The target is a DUF1947 domain-containing protein from a Candidatus Bathyarchaeota archaeon.

Target sequence: MSISRRTLSHKEVKVLASQLSSFKDYLNLEGGRVSVEVARSNGVDIFFIGRVPLLFKSGGIIAPTLLFESYLSSLGRIVVDMGAVAHVCNGANIMAPGVKSVHGIFQDGSFVTVVDEKYGKTLAVGRALYSSESMVNISRGVVVENIHYVGDKIYRIYKSA

Starting binder: DKRRKFEALLRYLKKRFSPEGYFELFILMQKMDEEVLDFFLKLVKNSNLSPSQVIAIFEYYAK

All structures and changes in binding described here were computed, not measured.

## Step 1: F39A

F39A removed a ring in binder helix 3 that rested against target M82, V85 and Y119. Against the starting design, predicted binding favored the original, which remained the incumbent. The variant could not be placed reliably on the target, probably because a methyl group cannot cover that hydrophobic patch.

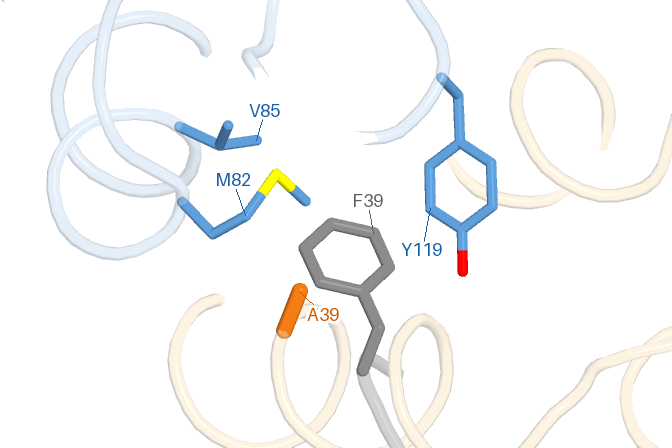
F39A near target M82, V85 and Y119, with the old side chain gray, the new one orange and target residues blue. The close-ups each come from a single predicted structure, whose polar contacts are dashed; the description keeps to bonds found in a majority of the models.

## Step 2: E35D+L43R+S47A

Binder E35 formed a salt bridge with target K118, L43 grazed target V85 and A86, and S47 grazed A86. The three mutations together were predicted to be unfavorable and were dropped. D35 only brushed target K118 and Y119, and R43 found no lasting partner, although A47 met target A86 and made a backbone hydrogen bond to N90. Binder F40 replaced F39 against target V85, and L49 left A86. Charge beside a nonpolar patch may have been the cost, but no mutation was isolated.

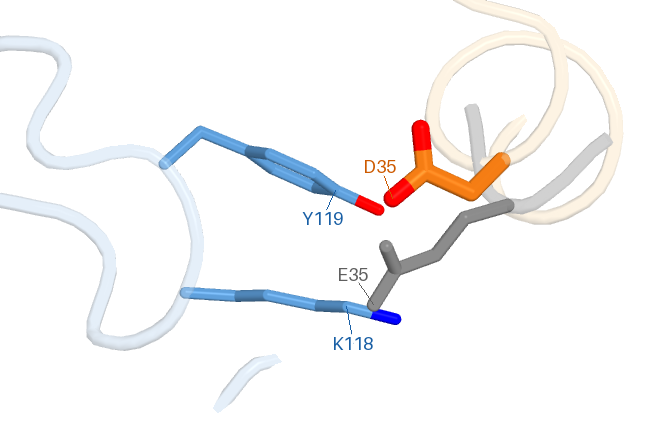
E35D near target K118 and Y119.

## Step 3: E35F+Y61W

Binder E35 paired with target K118, while Y61, in helix 4, hydrogen-bonded to target D116 and lay against Y119, K121 and L123. The variant was thought to be far less able to bind, and the incumbent stayed. No dependable complex emerged. Losing both a carboxylate and a hydroxyl, and crowding a bulkier ring into the tyrosine's site, could all have contributed.

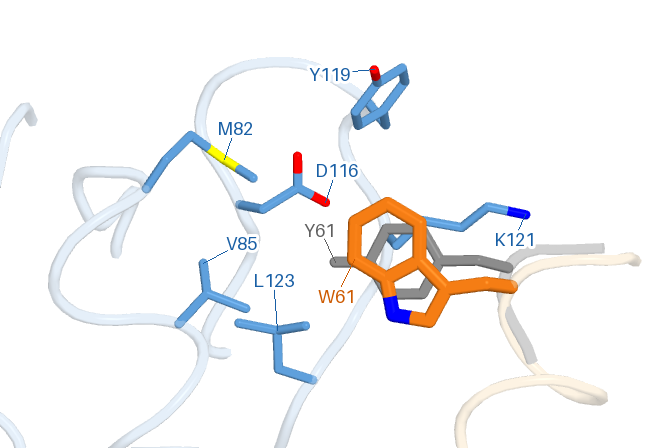
Y61W among target M82, V85, D116, Y119, K121 and L123.

## Step 4: L43A+E59K

Binder L43 lay at the edge of target V85 and A86, and E59 had no regular partner. Predicted engagement with the target faded, so neither mutation was kept. Neither new residue held a contact, while binder L49 lost target A86 and Y60 lost target Y155. A smaller side chain or a reversed charge may have unsettled these neighbors.

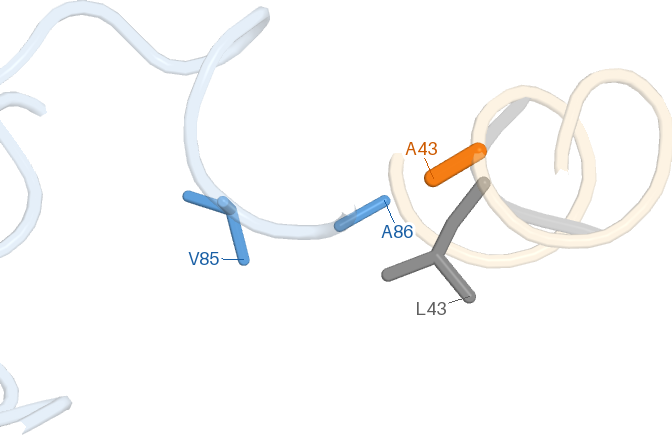
L43A near target V85 and A86.

## Step 5: E35D

E35D alone shortened the acid paired with target K118 by one methylene. It was predicted to enhance affinity and became the incumbent. D35 kept the salt bridge and added a hydrogen bond from its backbone to target Y119, perhaps because the shorter side chain let helix 3 settle against that loop. This suggests that the loss in step 2 depended on the accompanying mutations.

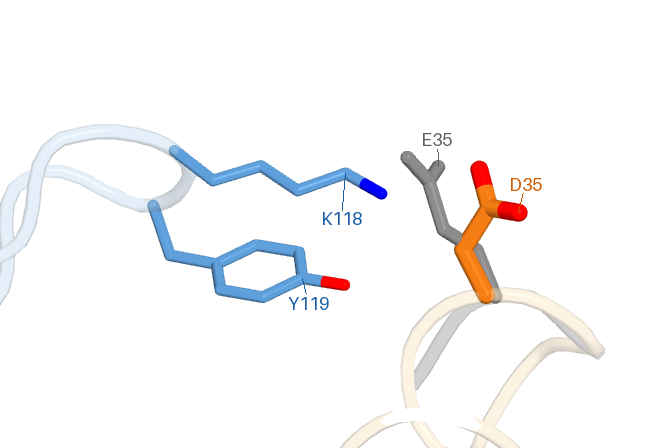
E35D beside target K118 and Y119.

## Step 6: F58M+Y60L

Both mutations lay in helix 4. Binder F58 had no stable contact, whereas Y60 touched target K121, T122, V150 and Y155 and hydrogen-bonded to the first two. In predicted binding, the advantage went to the variant, which became the incumbent. M58 stayed off the interface, and L60 touched only target K121. Binder D35 also lost its backbone bond to target Y119, and Y61 lost target L123. The contacts do not explain this gain, and neither mutation can claim it alone.

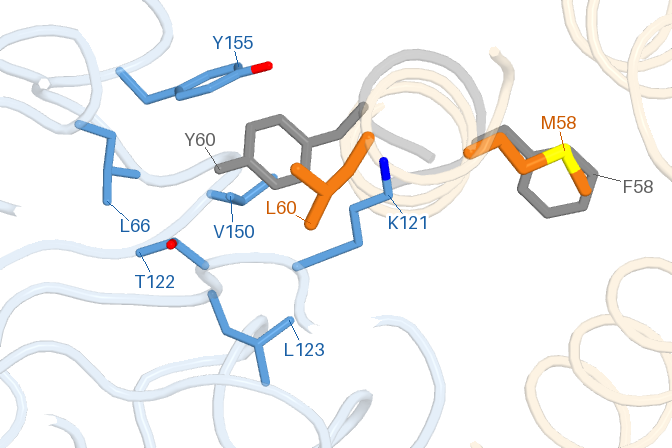
Y60L and F58M, with target L66, K121, T122, L123, V150 and Y155.

## Step 7: F39I+L60P+Y61W

Binder F39 covered target M82 and V85, L60 met target K121, and Y61 bonded to target D116 beside Y119 and K121. The modelled effect was strongly unfavorable, and the set was discarded. The binder had no well-defined placement. Proline lacks the amide hydrogen that a helix needs and may have distorted helix 4, though two interface rings changed as well.

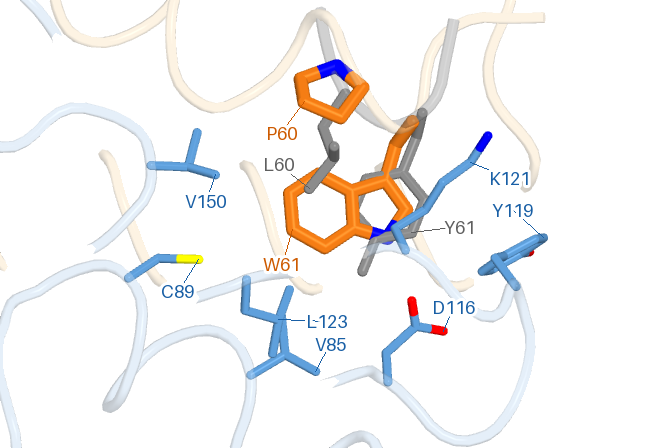
Y61W and L60P, with target V85, C89, D116, Y119, K121, L123 and V150.

## Step 8: F39Y

F39Y added a hydroxyl to the binder ring lying on target M82 and V85. This was thought to leave the binder less able to bind, so phenylalanine stayed. Y39 still touched target M82 and hydrogen-bonded to its backbone, but lost V85. Together with step 1, this suggests that covering the hydrophobic patch mattered more than adding a polar bond.

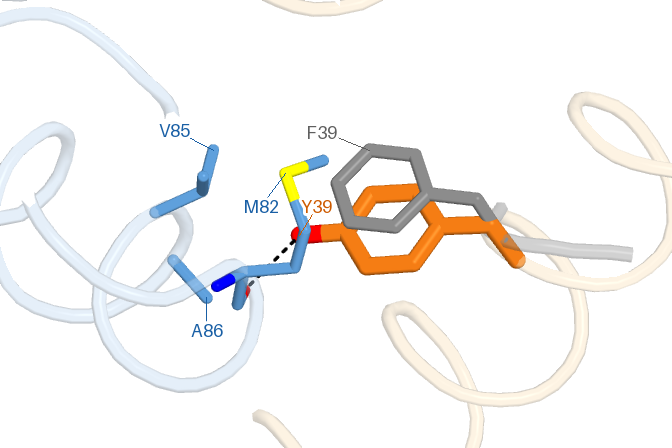
F39Y near target M82, V85 and A86.

## Step 9: D35P+L43D

Binder D35 held the salt bridge to target K118, and L43 now rested on target A86. Engagement likely faded in the prediction, and the incumbent stood. P35 only skimmed target K118 and Y119, as D43 did M82, G83 and A86. Binder L60 gained target V150, and Y61 gained target M82 and V85. These additions apparently could not offset a lost ion pair and an acid facing a nonpolar surface.

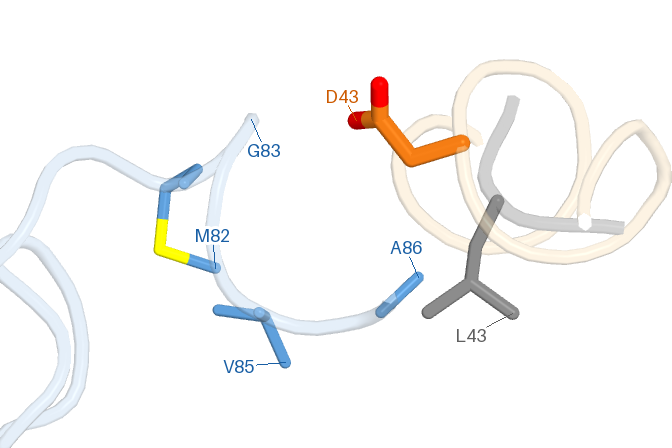
L43D near target M82, G83, V85 and A86.

## Step 10: D35F+A56Y

Binder D35 paired with target K118, and A56, in helix 4, sat against target V150 and Y155. The mutations were predicted to roughly preserve affinity and were not adopted. F35 merely grazed target Y119, while Y56 reached target G151, Y155 and R156. Binder Q53 traded its hydrogen bond with target N90 for bonds to the backbone of C89 and V150. Gains along helix 4 may have balanced the missing salt bridge.

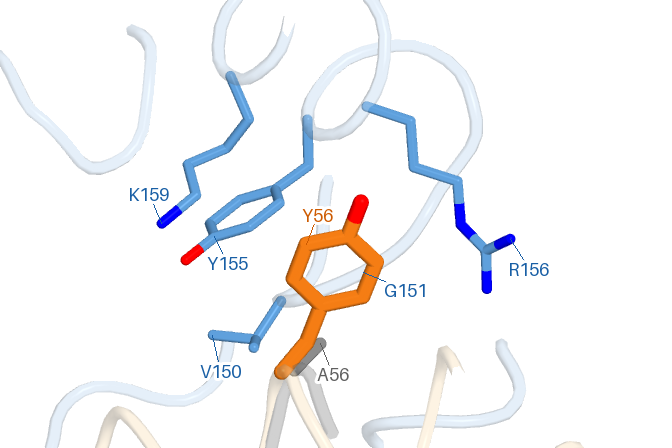
A56Y with target V150, G151, Y155, R156 and K159.

## Step 11: L43M+L49F+A56G

Binder L43 touched target A86, the loop residue L49 touched A86 and N90, and A56 touched V150 and Y155. The computed comparison favored the incumbent, which was retained. M43 added target V85 and F49 added C89, but G56 nearly lost both partners. Binder D35 regained its backbone bond to target Y119, and E59 engaged target Y155 and K159. Glycine's missing methyl and poor helix propensity may have outweighed these additions, though it was not tested alone.

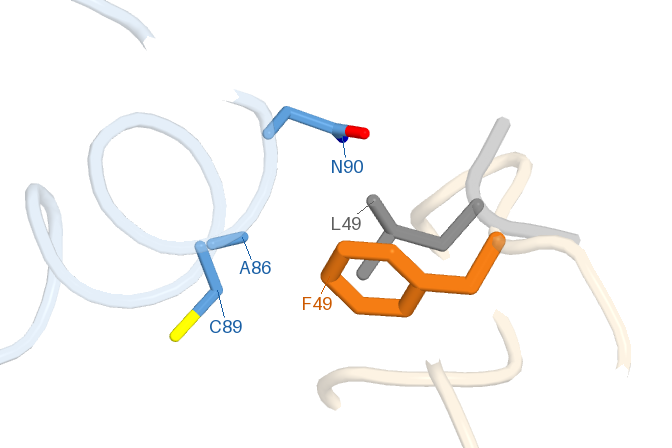
L49F near target A86, C89 and N90.

## Step 12: R16K+N46T+A62K

Binder R16 in helix 1, N46 in helix 3 and A62 near the C terminus all lacked persistent target contacts. The combination was predicted to be favorable and became the incumbent. The new residues made no lasting contacts either, so the interface offers no explanation. An effect on the binder's fold or overall charge is possible.

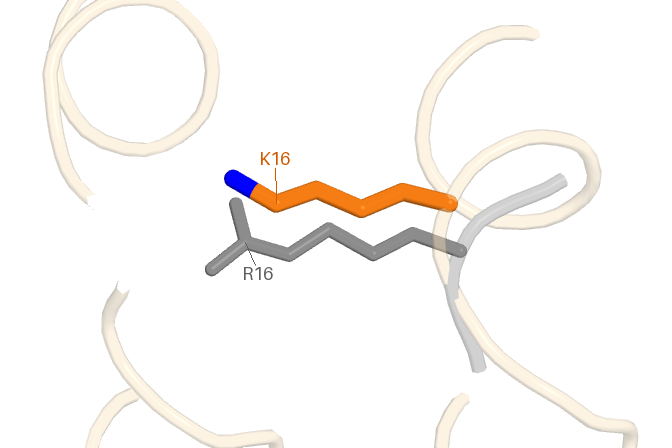
R16K, with no target residue close enough to be drawn.

## Step 13: A56G+I57R+L60I

Along binder helix 4, A56 met target Y155, I57 met C89 and L60 met K121. The variant was thought to bind far less well and was rejected. Its position on the target was unresolved. A long, charged arginine probably fitted poorly against target C89, and glycine may have loosened the helix, but their shares cannot be separated.

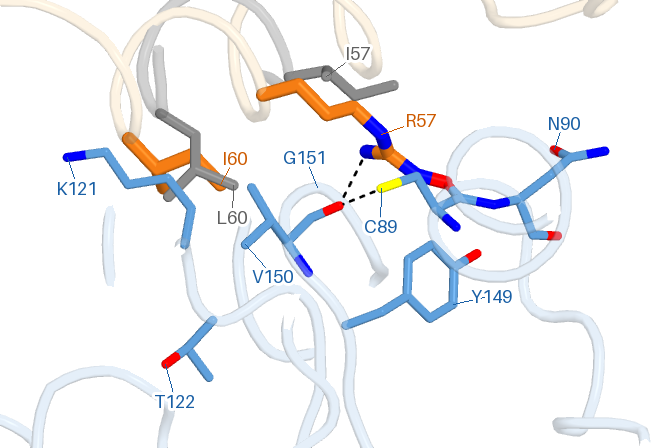
I57R and L60I, with target C89, N90, K121, T122, Y149, V150 and G151.

## Step 14: L25M+Q53R

Binder L25, in helix 2, had no consistent partner, while Q53 hydrogen-bonded to target N90. Predicted engagement remained about steady, and the incumbent was kept. M25 stayed off the interface. R53 retained the bond to target N90, touched C89 and bonded to the backbone of G151. However, it approached the positive target R156, and binder A56 lost target Y155, so gains and costs may have cancelled.

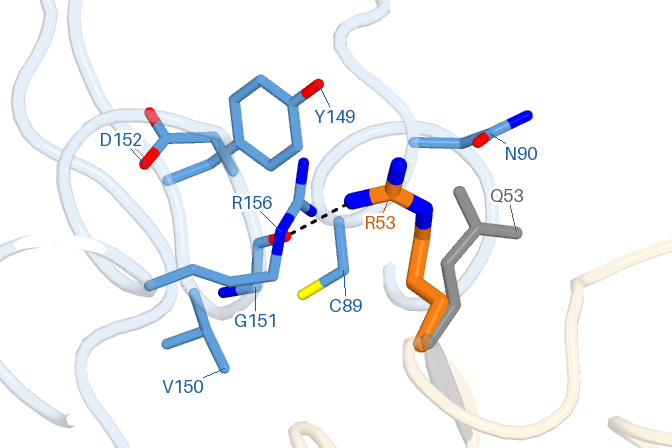
Q53R with target C89, N90, Y149, V150, G151, D152 and R156.

## Step 15: Q30E+Q53R

Here the mutation of binder Q53, the partner of target N90, came with one at Q30, a helix 2 residue without regular contacts. The pair was predicted to reduce affinity and was set aside. E30 found no partner. R53 bonded to the backbone of target C89 and G151 instead of N90, again near R156, and binder A56 again lost target Y155. The missing N90 bond or the added acid might explain the difference from step 14.

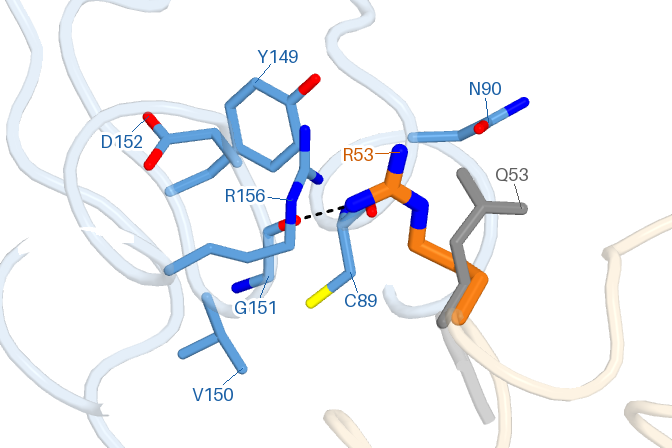
Q53R among target C89, N90, Y149, V150, G151, D152 and R156.

## Step 16: E59D

E59D shortened a helix 4 acid that had no enduring target contact. Predicted binding was about tied with the incumbent, which stayed. D59 formed a salt bridge with target K159, but an ion pair at the rim may barely repay the water that its charges give up.

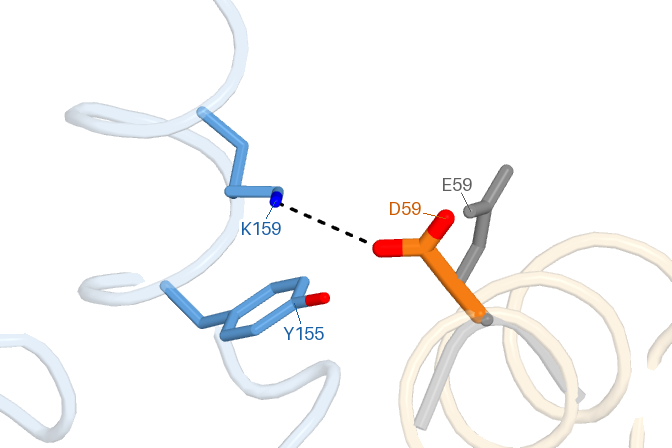
E59D near target Y155 and K159.

## What the target wants

The best design came from step 12 and was predicted to bind far better than the start, with a confidently modelled interface. It carried R16K+E35D+N46T+F58M+Y60L+A62K.

Final binder: DKRRKFEALLRYLKKKFSPEGYFELFILMQKMDEDVLDFFLKLVKTSNLSPSQVIAIMELYKK

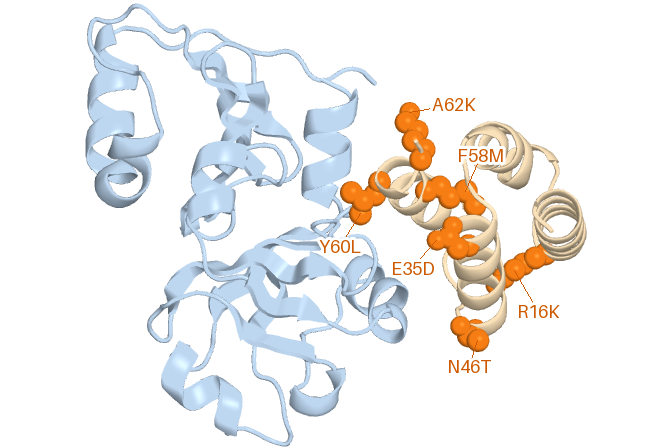
The whole final complex, with the target pale blue, the binder pale orange and side chains that differ from the start as orange spheres.

The predictions favor an interface carried by binder helices 3 and 4 and the loop between them. Position 39 preferred phenylalanine over target M82 and V85, with L43 and L49 covering target A86 nearby. Aspartate was favored at 35, although in the final model it bonded to target Y119 rather than pairing with K118. Binder V36 also rested against target Y119.

On helix 4, the favored design kept glutamine at 53 for target N90, alanine at 56 against Y155, isoleucine at 57 against C89, and tyrosine at 61 for D116, Y119 and K121. Leucine sufficed at 60, alongside M58.

The predictions argue against shrinking binder F39 or giving it a hydroxyl. Less directly, since these mutations came in groups, they discourage charge at 43 or 57, proline at 35 or 60, glycine at 56 and tryptophan at 61. Extra contacts alone were a poor guide to predicted affinity.